Mutating a minibinder against CutA

The target is the divalent-cation tolerance protein CutA from Hyphomicrobiaceae.

Target sequence: MTSQAEFVLVYTTAPELGVAEAIGVQLVEEGLAACVNVLPGMRSIYSWQGEVQRDDEVVALIKTRSALSDRVIDRIEELHPYDVPAAFVISTSGGSIEFLKWVGEQTGGAA

Starting binder sequence: DLAAEIREALRSREGVVERLARLLRREGVSDERFRRLIEMARRHDWVGRDSEFGRRLRERLGDDYDAKAPALVAARVSSRPLKRAFDAVLAER

Co-folded model of the target and the binder:
């Protein structure tokens, strides 16, 4: 059974659907991601200077190999309109063997 | 005042990039970053034909849309305060 620790999700957010899609397209085209799920309709709730803020944003979930996660984060930082975008890695504890094999094939590495 | 500067950028027929660049520098966005965002917005059509922001922007700009939209879109998404300000101004009919 393929180790699920070899594959991760990189989580990031974007201010607009088209921004998230553009980042996703670049990552897939460059072989840094096998696919990207873009989920609109996210409400970002956070505190800033003592006041609760609420923004409409988009979530992007990036499926890739753990070995590429640092490069994916670096690339997001280059492409993202924000100076400091939210981006972090989520480890997987399991997954479909055939799906994870496909992720490895799309990202140019041996699984 | 962000709203006033955004209204002026929407009205301008010329110099919209330079006007927005000055605004964005005050918000901490460098000219290099802004130019990169304009390129990305144009190359990848960040607004899309179906977005509410895109619809409102087309209505406001009319024939000026193709020339001005990439810079306006890039400026809007460069920070959360700018996004809120753009959306508020475009909601003013």
């Amino acid at each position: 059974m393929t180790s699920q620790a070899e594959f991760v999700l990189v989580y990031t957010t974007a201010p607009e659907l088209g921004v998230a899609e553009a980042i996703g397209v670049q990552l897939v085209e460059e072989g840094l991601a096998a696919c990207v799920n873009v989920l609109p309709g996210m409400r970002s709730i956070y505190s800033w200077q003592g006041e609760v803020q609420r923004d409409d944003e988009v979530v992007a979930l990036i499926k890739t190999r753990s070995a590429l996660s640092d490069r994916v984060i670096d690339r997001i930082e280059e492409l993202h309109p924000y100076d400091v975008p939210a981006a972090f890695v989520i480890s997987t504890s399991g997954g479909s063997i055939e799906f994870l094999k496909w992720v490895g094939e799309q990202t140019g590495g041996a699984a | 005042d962000l709203a006033a500067e955004i209204r002026e950028a929407l009205r301008s027929r010329e110099g919209v990039v330079e006007r927005l660049a000055r605004l964005l520098r005050r918000e901490g966005v460098s000219d290099e970053r802004f130019r990169r965002l304009i390129e990305m917005a144009r190359r990848h059509d960040w607004v899309g034909r179906d977005s509410e922001f895109g619809r409102r922007l087309r209505e406001r700009l009319g024939d000026d849309y193709d020339a001005k939209a990439p810079a306006l879109v890039a400026a809007r998404v460069s920070s959360r305060p700018l996004k809120r300000a753009f959306d508020a101004v475009l909601a003013e009919r």

Every structure here is a prediction, and every binding outcome is inferred from those predictions rather than measured.

1. Q: What does mutating the binder's tryptophan 46 to phenylalanine do? A: The mutant is a better predicted binder and becomes the working design. In this loop, tryptophan rests against the target's Gly18 and Val19. The smaller ring meets Val19 and Ala22, while its backbone hydrogen-bonds to those of Gly18 and Val19, which may seat the loop better in this design.

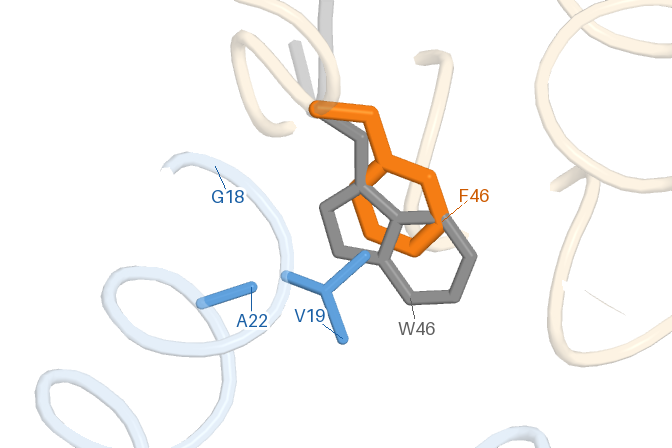
Tryptophan 46 to phenylalanine, with the old side chain gray, the new one orange, and target Gly18, Val19 and Ala22 blue. The close-ups each come from a single predicted structure, whose polar contacts are dashed; the description keeps to bonds found in a majority of the models.

2. Q: How does histidine 44 to valine, in the binder's third helix, fare? A: It is a predicted loss, so histidine stays. Histidine touches the target's Ala22 and Val25, whereas valine touches Gly18 and Ala22. The short, branched side chain may cover this target helix less well.

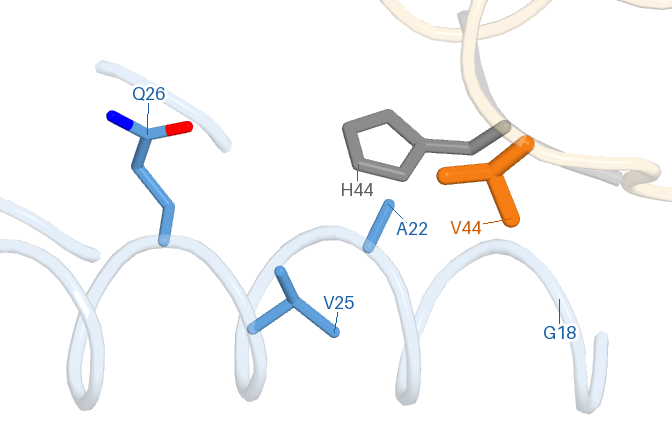
Histidine 44 to valine, with target Gly18, Ala22, Val25 and Gln26.

3. Q: What about leucine 37 to asparagine, in the same helix? A: This is predicted to be advantageous and is kept. Both residues lie against the target's Pro81, but asparagine also hydrogen-bonds to its backbone, and binder Arg33 gains bonds to the target backbone at Glu77, Glu78 and His80. A small amide seems well suited to this exposed stretch of backbone.

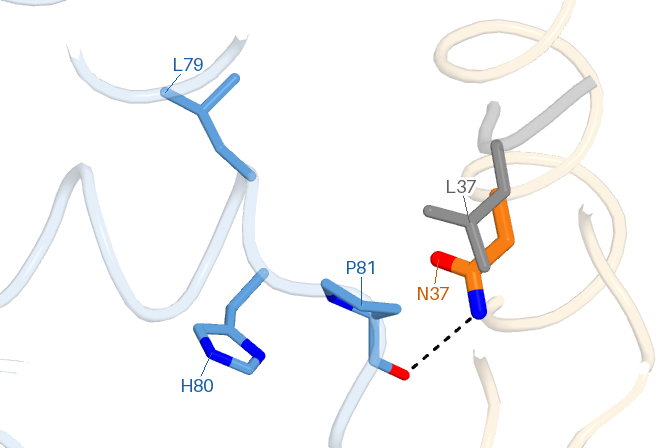
Leucine 37 to asparagine, with target Leu79, His80 and Pro81.

4. Q: What follows from arginine 33 to methionine with arginine 84 to histidine? A: The mutant is less likely to bind, by the model, and is dropped. Met33 touches the target's Asp83 but lacks arginine's salt bridge to it and its bonds to the target backbone. In the sixth helix, His84 has only a hydrogen bond to target Asp55, where arginine makes a salt bridge and also bonds to target Tyr46. Either lost charge could be responsible.

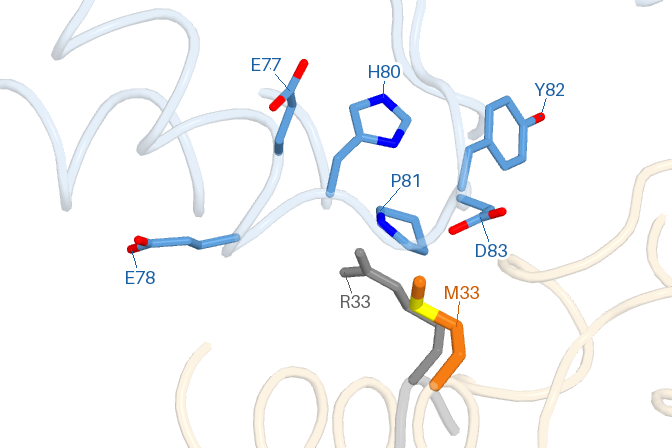
Arginine 33 to methionine, with target Glu77, Glu78, His80 and Asp83.

5. Q: What is the effect of asparagine 37 to tyrosine? A: The predicted loss is large, and Asn37 remains. Tyrosine still meets the target's Pro81, but without the backbone hydrogen bond. Leucine lacks that bond too, so the ring's bulk may be an added cost: nearby, binder Arg33 loses its contacts with target Glu78 and Pro81.

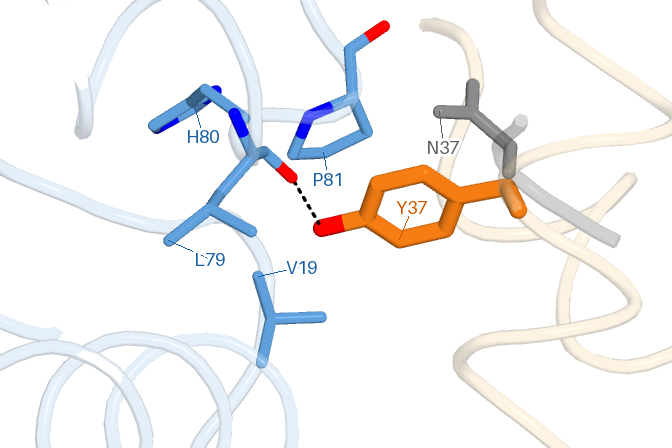
Asparagine 37 to tyrosine, with target Val19, Leu79, His80 and Pro81.

6. Q: How do phenylalanine 46 to tyrosine and arginine 80 to glutamate fare together? A: They give a poorer predicted binder, and neither is kept. Both rings touch the target's Val19 and Ala22. In the sixth helix, Glu80 hydrogen-bonds to target Tyr82, but trades a salt bridge with target Glu57 for a negative charge beside Asp55 and Glu57. Repulsion is a plausible cause, though the tyrosine may contribute.

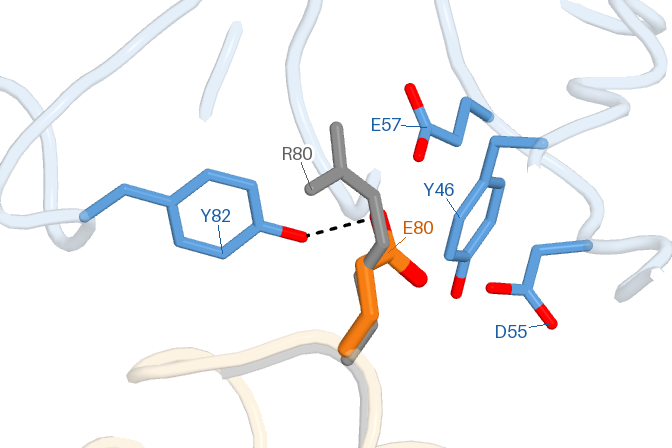
Arginine 80 to glutamate, with target Tyr46, Asp55, Glu57 and Tyr82.

7. Q: What comes of phenylalanine 46 to tryptophan with arginine 58 to alanine? A: The pair brings a predicted gain and enters the working design. Tryptophan spans the target's Val19 and Pro81 instead of Val19 and Ala22. Position 58, in the fourth helix, has no lasting contact with the target as either residue. Since the opposite swap at 46 is favored in the first mutant, the preferred ring may depend on its surroundings, or Ala58 may help indirectly.

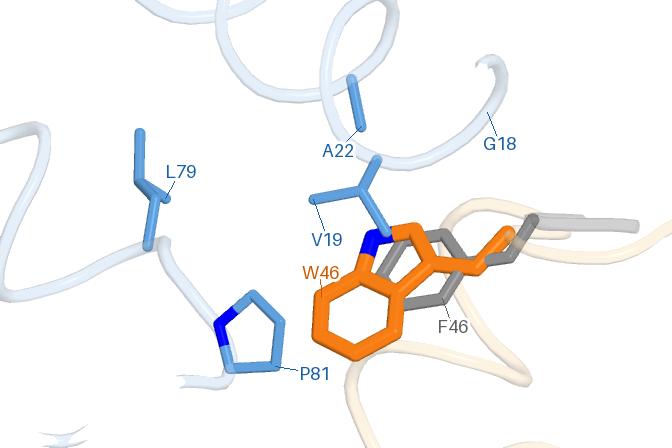
Phenylalanine 46 to tryptophan, with target Val19, Ala22 and Pro81.

8. Q: What about glutamate 14 to aspartate with arginine 76 to tyrosine? A: By the model, this mutant is more likely to bind, and both mutations carry forward. Loop residue 14 makes no consistent target contact before or after. In the fifth helix, Tyr76 only grazes the target's Glu16, giving up a salt bridge. Meanwhile binder Val77 reaches target Val19, and binder Arg80 pairs with target Asp55. These shifts may explain the result, but neither mutation can be credited alone.

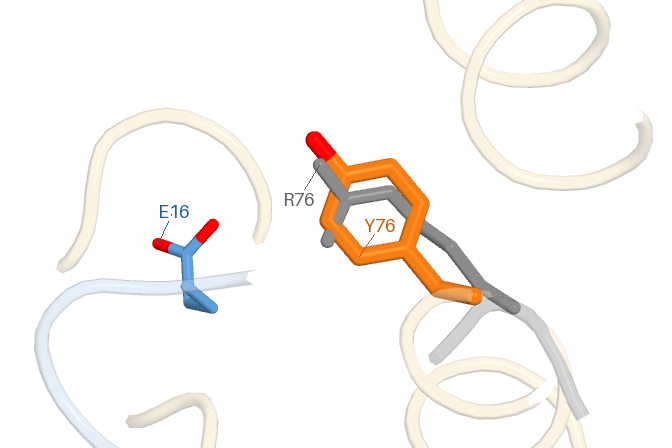
Arginine 76 to tyrosine, with target Glu16.

9. Q: What happens with tryptophan 46 to histidine and valine 47 to arginine? A: The pair is predicted to be very damaging and is discarded. Tryptophan's contacts with the target's Val19 and Pro81 vanish, as does valine's faint touch on Glu16, and neither new residue settles against the target. Histidine may be too small and polar for that nonpolar patch, though the arginine could also disturb the loop.

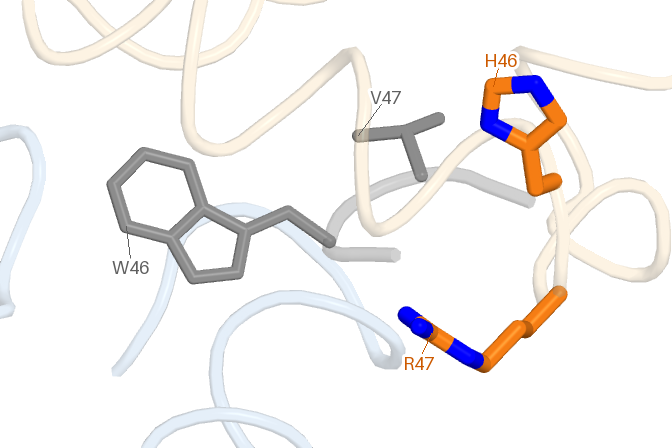
Tryptophan 46 to histidine and valine 47 to arginine, with the old binder overlaid on the new pose and no target residue near enough to draw.

10. Q: How does valine 77 to aspartate, in the fifth helix, turn out? A: It makes a much poorer predicted binder, so valine stays. Valine sits on the target's Pro15 and Val19. Aspartate touches these plus Glu16 and Pro81, but probably pays for placing a charge against nonpolar residues and beside the acidic Glu16.

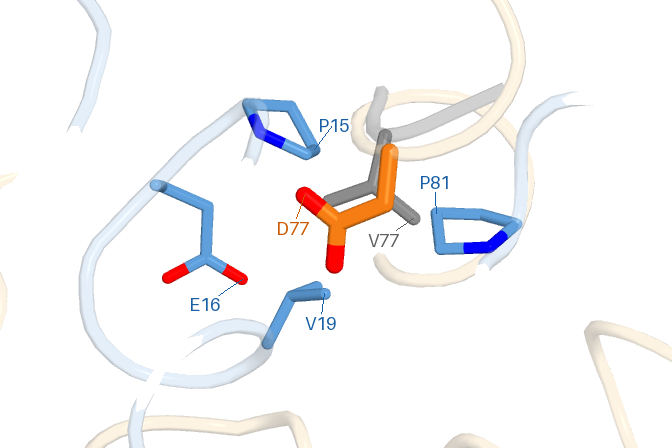
Valine 77 to aspartate, with target Pro15, Glu16, Val19 and Pro81.

11. Q: What does arginine 36 to serine do in the third helix? A: It is predicted to be tolerated, with no clear change, and the working design keeps arginine. Serine loses the hydrogen bonds to the target backbone at Glu78 and His80. They may be dispensable, or offset by binder Arg84's added contacts with target Tyr46, Gln53 and Asp55.

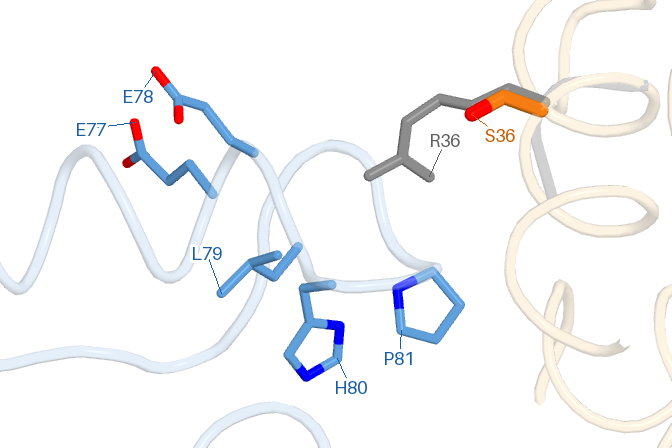
Arginine 36 to serine, with target Glu78, Leu79 and His80.

12. Q: And arginine 33 to phenylalanine with tryptophan 46 to tyrosine? A: A large predicted loss rules the pair out. Phe33 lies along the target's Pro81, Tyr82 and Asp83, but cannot supply arginine's salt bridge to Asp83 or its bonds to the backbone. The new tyrosine leaves target Pro81 for Ala22 and bonds to the backbone of Leu79. Both mutations may contribute.

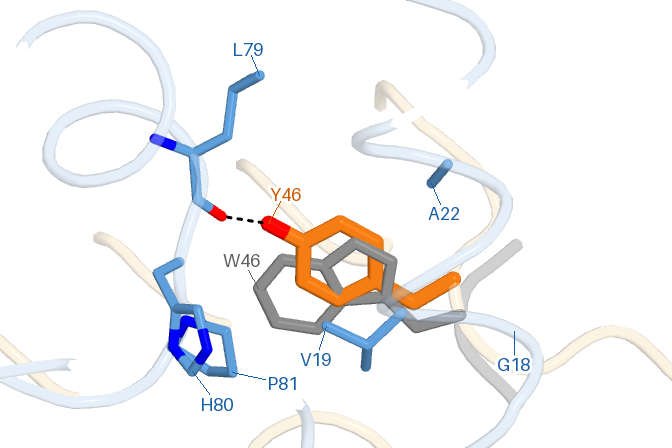
Tryptophan 46 to tyrosine, with target Val19, Ala22, Leu79 and Pro81.

13. Q: What results from arginine 36 to tryptophan plus arginine 80 to aspartate? A: The mutant is far less likely to bind, by the model, and is set aside. Trp36 merely brushes the target's Glu78, without arginine's backbone bonds. Asp80 hydrogen-bonds to target Tyr46 and Tyr82, but faces Asp55 and Glu57 with a like charge in place of salt bridges. Since serine is tolerated at 36, the charge reversal is the likelier cause, although tryptophan's bulk is not tested alone.

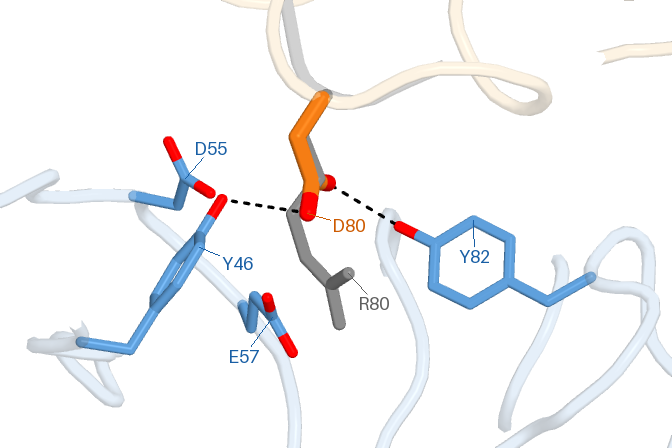
Arginine 80 to aspartate, with target Tyr46, Asp55, Glu57 and Tyr82.

14. Q: What is the effect of serine 78 to glutamate, in the fifth helix? A: It is predicted to be damaging and is not kept. Serine skims the target's Tyr82, and glutamate skims Pro81 and Tyr82, which explains little. The cost may be indirect, as binder Val77 loses target Val19 and binder Arg80 loses target Asp55.

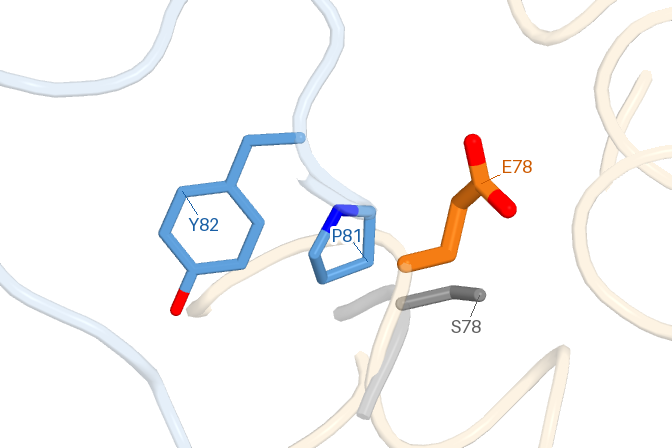
Serine 78 to glutamate, with target Pro81 and Tyr82.

15. Q: How do serine 79 to methionine and arginine 80 to isoleucine fare? A: The result is a much poorer predicted binder, and both are dropped. Loop residue 79 hardly reaches the target's Tyr82 in either form. Ile80 keeps arginine's target neighbors, Tyr46, Asp55, Glu57 and Tyr82, but forms no salt bridges, suggesting that filling this acidic site is not enough.

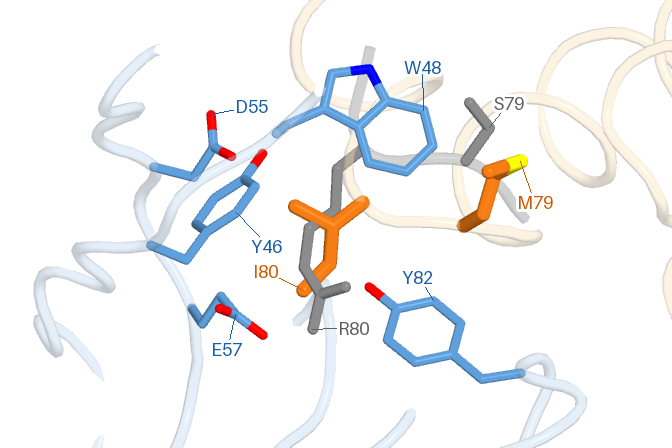
Arginine 80 to isoleucine and serine 79 to methionine, with target Tyr46, Trp48, Asp55, Glu57 and Tyr82.

16. Q: What about arginine 84 to aspartate? A: This is a predicted loss, so arginine remains. Arg84 hydrogen-bonds to the target's Gln53 and forms a salt bridge with Asp55. Aspartate does neither and brings its negative charge close to Asp55, probably turning attraction into repulsion.

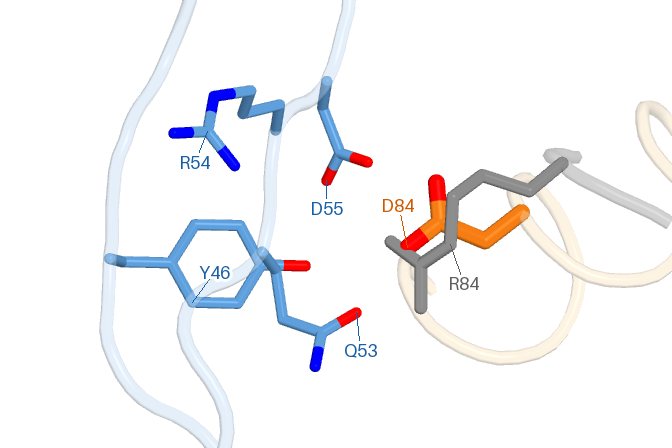
Arginine 84 to aspartate, with target Tyr46, Gln53, Arg54 and Asp55.

17. Q: What does tryptophan 46 to tyrosine do on its own? A: It is predicted to be highly damaging, and tryptophan stays. Tyrosine keeps the target's Val19 but touches Ala22 instead of Pro81, so tryptophan's longer reach appears valuable in this working design. Phenylalanine has similar neighbors in the first mutant and is favored there, so the hydroxyl or the changed surroundings may also matter.

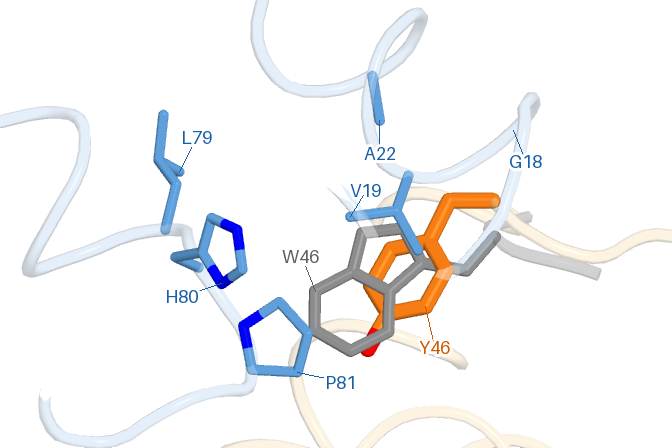
Tryptophan 46 to tyrosine, with target Gly18, Val19, Ala22 and Pro81.

18. Q: What follows from valine 47 to tyrosine with arginine 80 to methionine? A: Binding becomes far less likely, by the model, and neither is kept. Residue 47 swaps a glancing contact with the target's Glu16 for one with Gly18. Met80 lies against target Pro15, Asp55 and Glu57, losing the salt bridges and the contacts with Tyr46 and Tyr82. The missing charge is again a likely factor, though it is not isolated.

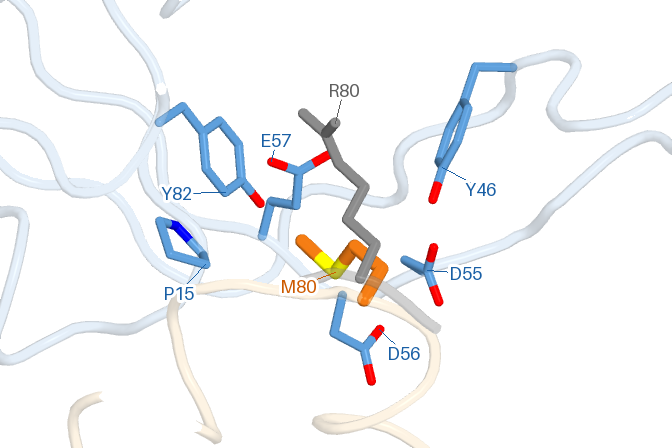
Arginine 80 to methionine, with target Pro15, Tyr46, Asp55, Glu57 and Tyr82.

19. Q: What comes of arginine 36 to glutamate with valine 77 to phenylalanine? A: The pair brings a large predicted loss, leaving the working design unchanged. Glu36 gives up the bonds to the target backbone at Glu78 and His80, and adds negative charge near an acidic stretch. Phe77 touches target Glu16 and Pro81 as well as Pro15 and Val19, while binder Lys83 loses its bond to the backbone of target Asp56. Repulsion, crowding or both may be at work.

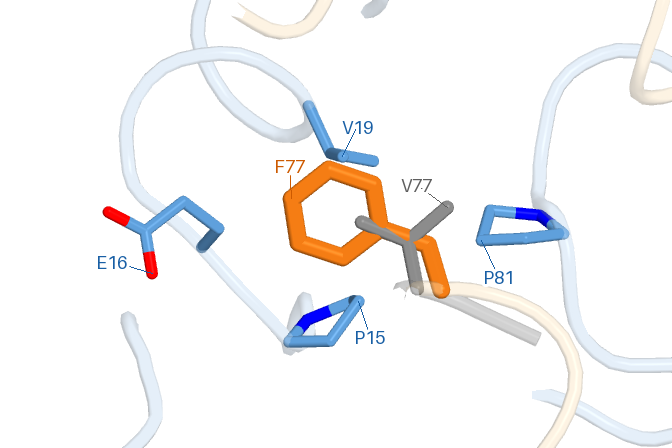
Valine 77 to phenylalanine, with target Pro15, Glu16, Val19 and Pro81.

The best design overall is mutant 8, a far better predicted binder than the start, with a confidently modelled interface. It carries glutamate 14 to aspartate, leucine 37 to asparagine, arginine 58 to alanine and arginine 76 to tyrosine, with tryptophan restored at 46.

Final binder sequence: DLAAEIREALRSRDGVVERLARLLRREGVSDERFRRNIEMARRHDWVGRDSEFGRRLAERLGDDYDAKAPALVAAYVSSRPLKRAFDAVLAER

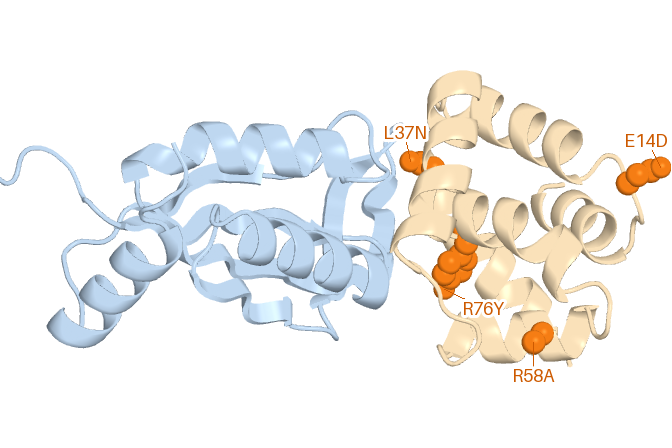
The final complex, with the target pale blue, the binder pale orange and side chains that differ from the start as orange spheres.

Against this target, the predictions favor positive side chains facing its acidic residues: binder Arg80 at Asp55 and Glu57, Arg84 at Asp55, and Arg33 at Asp83, although the evidence for 33 and 80 comes only from paired mutations. They also favor a small hydrogen-bonding residue, Asn37, at the backbone of target Pro81. On the target's nonpolar patch of Pro15, Val19 and Pro81, they favor compact Val77 and a hydrophobic ring at binder position 46, tryptophan in the final setting. Binder His44 is preferred to valine near target Ala22, while Arg36 can give way to serine. Binder Met40 and Lys83 also contact the target but are untested.

The predictions disfavor acidic residues at binder positions 77, 78, 80 and 84, neutral replacements for the salt-bridging arginines, and tyrosine at 37 or 46. Touching more of the target appears to matter less than matching its charge and polarity.